Student: What surface of the target does this antibody Fv cover? The target is an acyl carrier protein from Enterobacterales.

Target sequence: MNSSFSDGDTLNKEQNTTHQMRREARIRDILIDCLGCDEQDITPEKHLVDDLYADSVALIDMVIMISEKFKIEMTEKDFMHINTVKDLYRWTENHFQ

Starting Fv: VH: EVQLVQSGAEVKKPGESLKISCKGSGYSFTLYLLGWVRQMPGKGLEWMGIIFPLLSFIRYSPSFQGQVTISADKSISTAYLQWSSLKASDTAMYYCARYKLIEHLTYALGYWGQGTLVTVSS VL: QSVLTQPPSVSGAPGQRVTISCTGSSSNIGAGNYIHWYQQLPGTAPKLLIYGNNKRPSGVPDRFSGSKSGTSASLAITGLQSEDEADYYCQSREGSTLISVFGGGTKLTVL

Computed backbone of the complex, before any changes:
Amino acid sequence: MNSSFSDGDTLNKEQNTTHQMRREARIRDILIDCLGCDEQDITPEKHLVDDLYADSVALIDMVIMISEKFKIEMTEKDFMHINTVKDLYRWTENHFQ
Amino acid sequence: EVQLVQSGAEVKKPGESLKISCKGSGYSFTLYLLGWVRQMPGKGLEWMGIIFPLLSFIRYSPSFQGQVTISADKSISTAYLQWSSLKASDTAMYYCARYKLIEHLTYALGYWGQGTLVTVSS
Amino acid sequence: QSVLTQPPSVSGAPGQRVTISCTGSSSNIGAGNYIHWYQQLPGTAPKLLIYGNNKRPSGVPDRFSGSKSGTSASLAITGLQSEDEADYYCQSREGSTLISVFGGGTKLTVL
């Protein structure tokens, strides 16, 4: 009775989930830096402008920091569809699948 | 290899209009702040204004508000500085500069164009 | 005049240390904003020399250093060389806006 301890597919899914959790944590850090909000207030459903009170300067800073930290370019089309924290998370998922 | 290439020198008369350009390459043009800086002959640097092309966000120094127009054409990665009616006092070197992307939002002007000399005289 | 005050000129002999001051106010340097320094060699565009108070871009020798205290900042140049002869400008932002302000510039002469 010497069965393998782990499934290779299961381990890969856990590693991918951990990488996405790390990217989402980095997004929260950027939002704290740019908006000055508390991490506990940054939940996926929060609207960047209406709930986290981002103004134009904060949005500019956020776009710049996200593009630099992730080394990928957020396009104008991407930005037009980003309104909530979850939208930012989804954007990172789509680029790192 | 970020590059900012500005349009050539201009010789103009008072009252004429002018539009000078700054073409960015080697980076994603819309995602970076780009500023304009004036240097009058023998004088220091003066910050004129800034544009963030992605959001069409523009701000002017109070000294230049209403004196110039800053704009960009995202489709050709080019920013513009424009006068509707030049004065002799507009004689200067004009630089565009891209803000350095940034550890903690420092707002440093990391990359500079070569400058455009504008001469306005009768 | 300029919002940030710099001495109009400074001088030093080769190998010596010089400093260039930049004095602002509570609305710029004193608001917690970073200070940046630019070198402009004769006939050339300005070049970023120091950013974020004290950080050097790649290619800038470590004999250039920056510091900030209160409403003032300082650029120090040690081991002065003839090619350091240039104009030097400090820069900060105003309040929490995107408006930037420059110092009036300091001409460094190497004797």

Tutor: The modelled site is a mostly helical patch with an adjoining loop, where hydrophobic side chains lie among acidic and other polar ones. All the structures and binding effects here come from computation, and only experiments could confirm them. Numbering runs sequentially along each chain, without an antibody scheme, and binder residues are labelled heavy or light.

Student: The first trial is heavy F52S, in CDR-H2. What happens?

Tutor: Heavy F52S ranks lower than the starting design. It trades a large aromatic ring for a small polar group. Neither design has a reliably predicted position on the target, so no particular contact can be blamed.

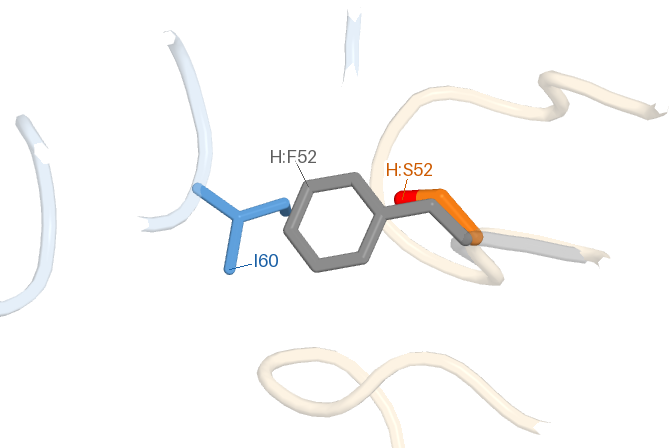
Heavy F52S near target I60, with the old binder laid onto the new pose, the old side chain gray, the new one orange and target residues blue. Each close-up shows one of several predicted models, with close polar atoms joined by dashes; only those that persist from model to model count as bonds in the text.

Student: What about heavy F52L, which keeps the position hydrophobic?

Tutor: Computed binding goes down with heavy F52L. The placement remains uncertain, but the result suggests that being hydrophobic is not enough to replace phenylalanine.

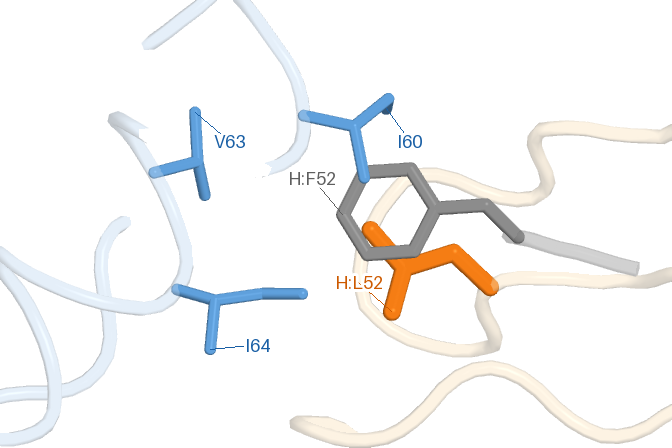
Heavy F52L with target I60, V63 and I64.

Student: And a negative charge, heavy F52D?

Tutor: Heavy F52D is predicted to be damaging. Aspartate removes the ring and adds a charge at once, and without a trustworthy complex those effects cannot be separated.

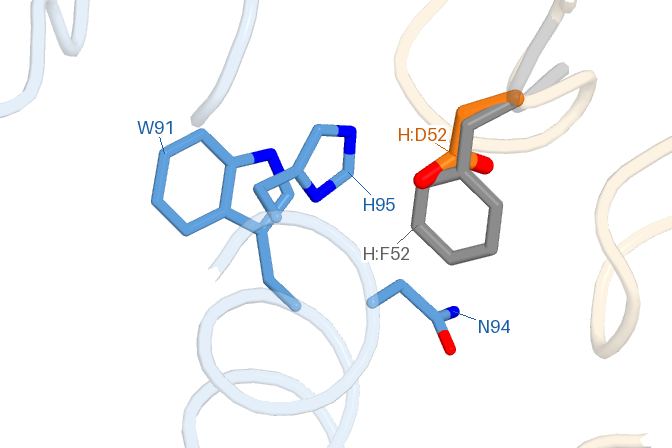
Heavy F52D with target W91, N94 and H95, the old binder overlaid on the new pose.

Student: How does heavy F52M fare?

Tutor: Predicted affinity falls with heavy F52M. Methionine is nonpolar and fairly large, but flexible where phenylalanine has a rigid, flat ring. Shape may matter, though the contacts are unresolved.

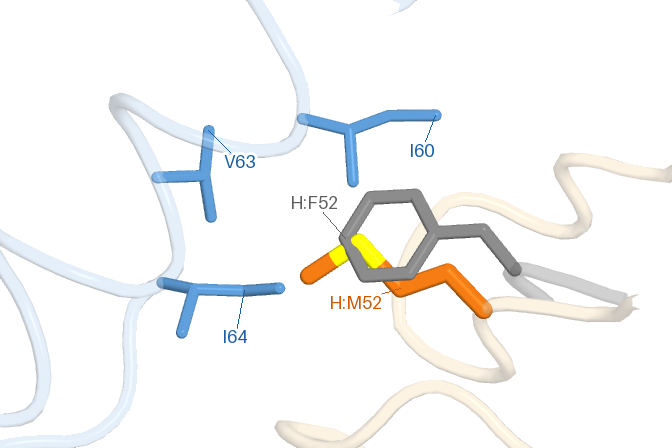
Heavy F52M beside target I60, V63 and I64.

Student: What does heavy F52N do?

Tutor: Heavy F52N is predicted to diminish binding. A neutral amide does not substitute for the ring either, and there is still no dependable geometry to show why.

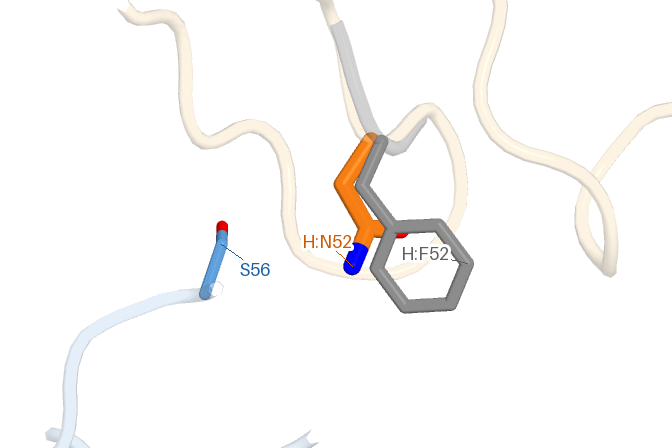
Heavy F52N and target S56, with the old binder superimposed on the new pose.

Student: Further along CDR-H2, what about heavy F57W?

Tutor: Heavy F57W ranks below the start. Tryptophan keeps the position aromatic but is bulkier. It might fit less easily, which is only a guess while the binding orientation is unsettled.

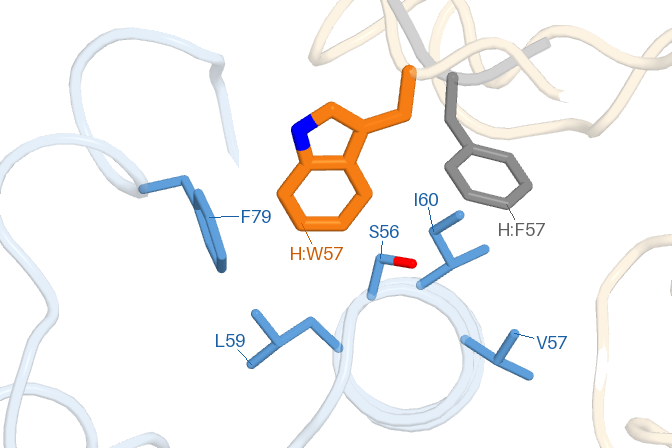
Heavy F57W with target S56, V57, L59, I60 and F79.

Student: And heavy L54H, in the same loop?

Tutor: With heavy L54H, computed binding goes down. A polar ring replaces a branched hydrocarbon, but the model is too uncertain to say what either touches.

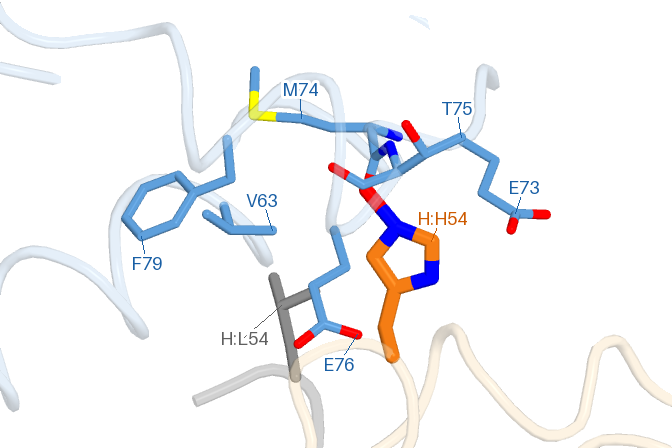
Heavy L54H with target V63, E73, M74, T75, E76 and F79.

Student: What comes of heavy F52P?

Tutor: Heavy F52P ranks lower. Proline restricts the backbone as well as removing the aromatic ring. No firm contacts explain the drop, but loss of that ring is common to all these heavy F52 mutations and is the simplest inference.

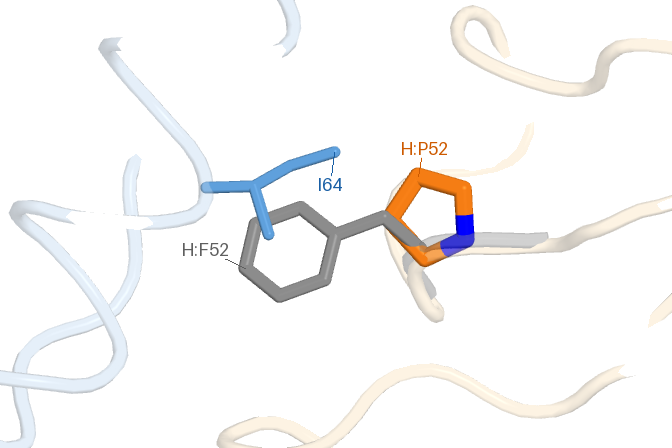
Heavy F52P near target I64, the old binder laid onto the new pose.

Student: In CDR-H1, how does heavy L33F do?

Tutor: Heavy L33F is predicted to be tolerated, ranking about level with the start, and is not kept. The position seems to accept a larger hydrophobic residue, although the complex remains poorly defined.

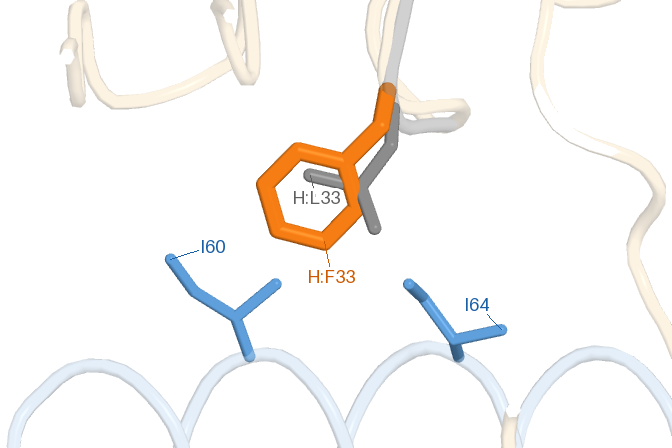
Heavy L33F with target I60 and I64.

Student: What about heavy L54T?

Tutor: Predicted affinity falls with heavy L54T. Threonine is shorter and more polar than leucine. Together with histidine, it hints that leucine's nonpolar surface is useful, with no reliable contacts to support that yet.

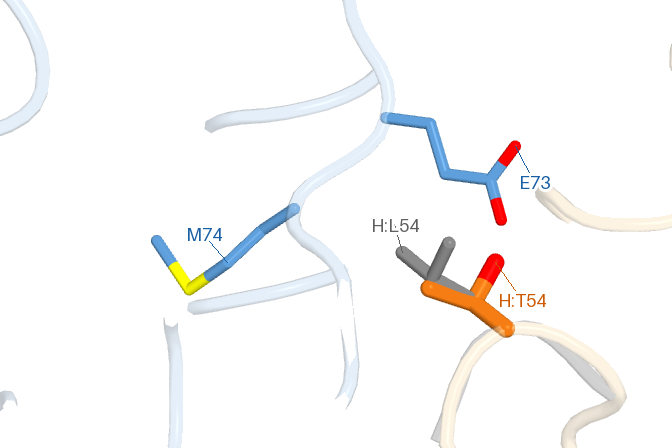
Heavy L54T with target E73 and M74, the old binder overlaid on the new pose.

Student: And heavy L33P?

Tutor: Heavy L33P is predicted to be damaging, so the start remains the best design so far. The docking is too doubtful to give a cause. Since phenylalanine is tolerated here, proline may offer too little bulk or distort the backbone.

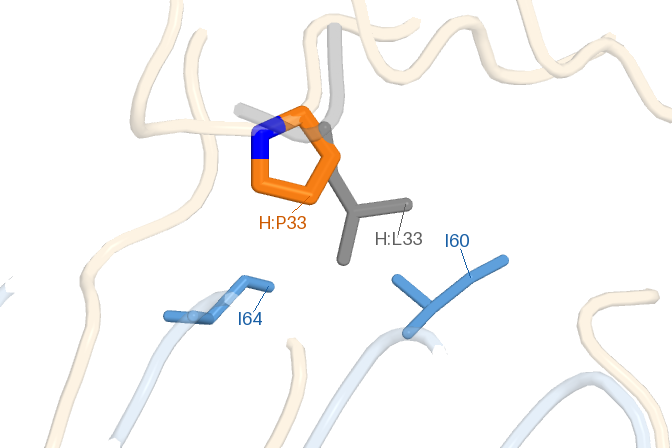
Heavy L33P beside target I60 and I64.

Student: What happens with heavy Y32R, one position earlier?

Tutor: Heavy Y32R ranks far higher and becomes the best design so far. The tyrosine version has no dependable placement, whereas heavy R32 forms a salt bridge with target E68 in a credible complex. Arginine's long, positively charged side chain suits an exposed glutamate, and this pairing plausibly helps fix the Fv in one orientation.

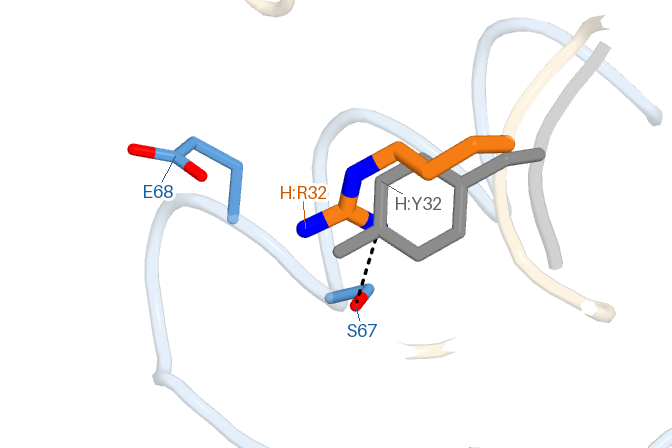
Heavy Y32R with target S67 and E68.

Student: With heavy R32 carried forward, what does heavy L54K do?

Tutor: Computed binding goes down sharply with heavy L54K, so leucine stays. Heavy L54 rests against target T75 and E76, while the lysine lies against target E76 and F79. Elsewhere, heavy L31 loses its contact with target E73, and the framework residue heavy K74 loses its salt bridge to target E76. The added charge gains no salt bridge of its own and appears to unsettle its neighbours.

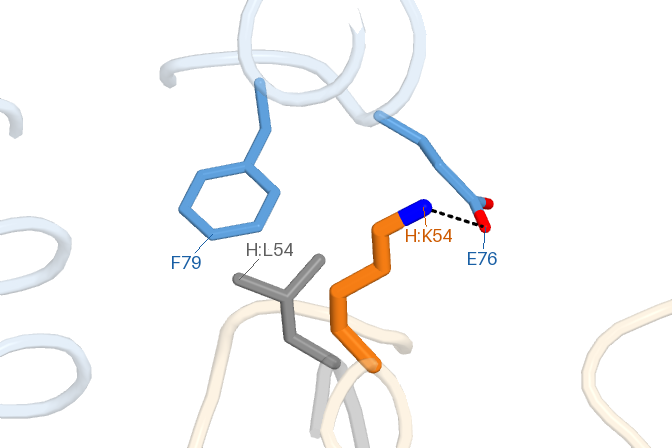
Heavy L54K with target E76 and F79, the old binder superimposed on the new pose.

Student: How about heavy L31N, in CDR-H1?

Tutor: Heavy L31N is predicted to boost binding, and it joins heavy Y32R in the best design so far. Leucine touches target E73. Asparagine keeps that contact, also fits against target V63 and S67, and hydrogen bonds to the backbone of target M74. Loops often leave backbone groups available, and an amide can pair with them as leucine's side chain cannot, which probably contributes to the gain.

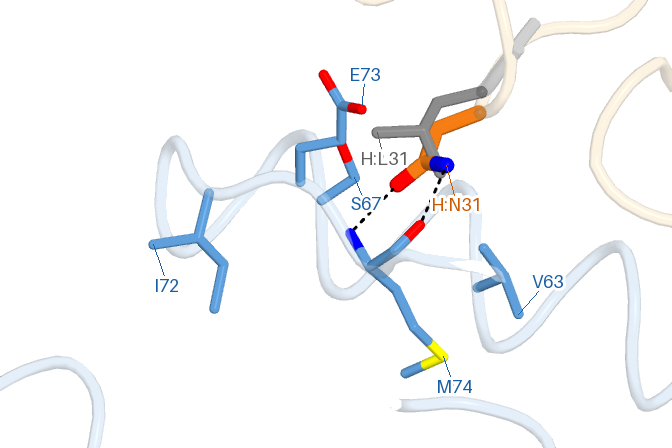
Heavy L31N with target V63, S67, I72, E73 and M74.

Student: What does heavy L54K do now that heavy N31 is present?

Tutor: Heavy L54K ranks lower here too and is dropped. In place of leucine's contacts with target T75 and E76, lysine lies along target V63, E73 and M74. It makes a salt bridge with target E73 and hydrogen bonds to target S67 and the M74 backbone, while heavy L55 picks up target E76.

However, heavy S28 no longer rests on target E73, and heavy N31 loses target V63 and S67. Lysine seems to compete for a patch that CDR-H1 already occupies. In both backgrounds, its new contacts come at the expense of existing ones.

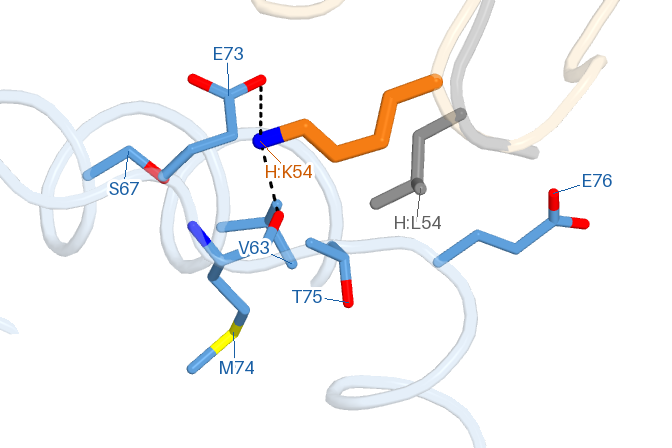
Heavy L54K with target V63, S67, E73, M74, T75 and E76.

Student: In CDR-H3, what about heavy L105D?

Tutor: Heavy L105D leaves predicted affinity about the same and is not adopted. Leucine sits against target D61 and M65. Aspartate gives up that packing and brings a negative charge near target D61, which would normally be unfavorable. Heavy H104 gains a hydrogen bond to the backbone of target D33, which may compensate, or this position may simply contribute little.

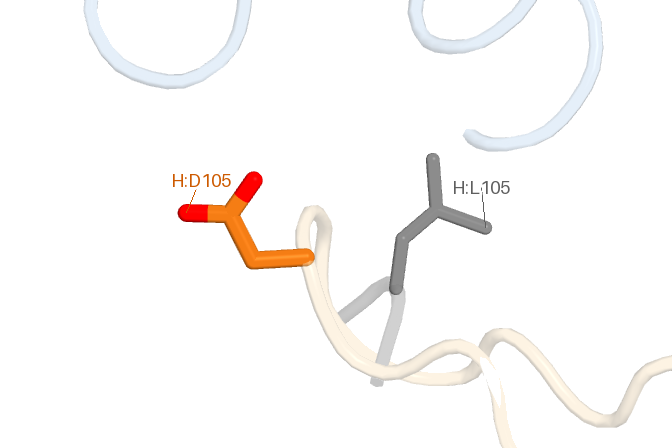
Heavy L105D, with the old binder laid onto the new pose and no target residue near enough to draw.

Student: And heavy Y107E, in that same loop?

Tutor: Heavy Y107E ranks about level with the best design so far, so tyrosine stays. Its hydrogen bond to target D61 gives way to two negative charges close together. Meanwhile, heavy L54 gains contact with target F79, and heavy L55 with target I60. That extra hydrophobic packing could offset the local cost.

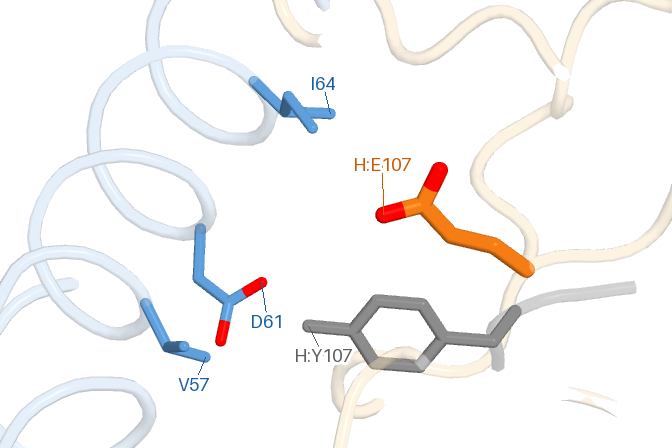
Heavy Y107E with target V57, D61 and I64.

Student: What is the effect of heavy L105I?

Tutor: Heavy L105I is predicted to be tolerated, with no clear gain, and is not carried forward. Isoleucine keeps leucine's contacts with target D61 and M65 and adds target I64. With leucine, isoleucine and aspartate all ranking alike, the position looks permissive.

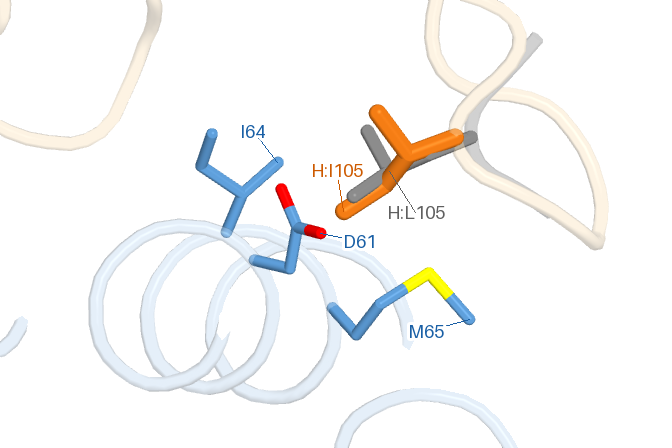
Heavy L105I with target D61, I64 and M65.

Student: Which design is best overall?

Tutor: The one carrying heavy Y32R and heavy L31N. It ranks far higher than the start, and its interface is predicted with confidence.

Final Fv: VH: EVQLVQSGAEVKKPGESLKISCKGSGYSFTNRLLGWVRQMPGKGLEWMGIIFPLLSFIRYSPSFQGQVTISADKSISTAYLQWSSLKASDTAMYYCARYKLIEHLTYALGYWGQGTLVTVSS VL: QSVLTQPPSVSGAPGQRVTISCTGSSSNIGAGNYIHWYQQLPGTAPKLLIYGNNKRPSGVPDRFSGSKSGTSASLAITGLQSEDEADYYCQSREGSTLISVFGGGTKLTVL

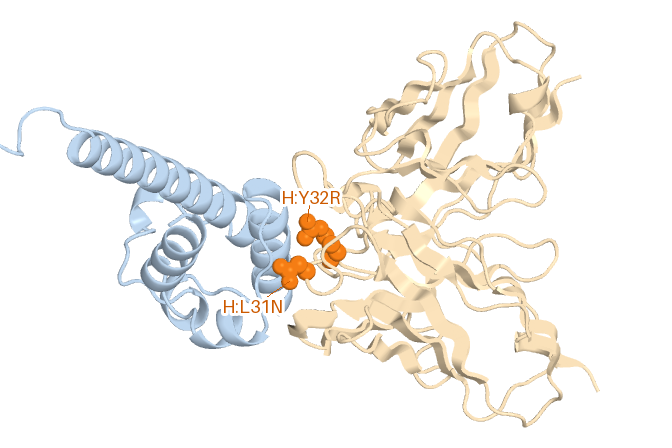
The whole final complex, with the target pale blue, the binder pale orange and the changed side chains, heavy N31 and R32, as orange spheres.

Student: So what does this target want from a binder?

Tutor: The predictions favor a hydrophobic centre with well-placed polar partners around it, supplied mostly by the heavy chain. Both gains come from CDR-H1. Heavy R32 offers a long, positive side chain to target E68 and also hydrogen bonds to target S67. Heavy N31 offers a compact amide to the backbone of target M74. Heavy S28 hydrogen bonds to target E73 and heavy K74 pairs with target E76, though neither binder position is varied.

In the centre, heavy F52 covers target I60, V63 and I64, and phenylalanine is favored over every replacement tried. Heavy L33 meets target I60 and I64, and either leucine or phenylalanine serves there. Heavy F57 lies on target S56 and I60 and is preferred to tryptophan. Those comparisons come from the uncertain starting complex, so linking them to these contacts is an inference.

Heavy L54, against target T75 and E76, is best left as leucine among the residues tried. Further hydrophobic contacts, untested by mutation, join heavy L55 to target F79, heavy L101 to target I64 and light L98 to target V57. Heavy positions 105 and 107, near target D61, appear more forgiving.

The predictions argue against removing the ring at heavy 52, putting proline at heavy 33, or placing polar or charged residues at heavy 54. Even on this acidic target, an added positive charge seems to help only where it reaches a partner without displacing the contacts around it.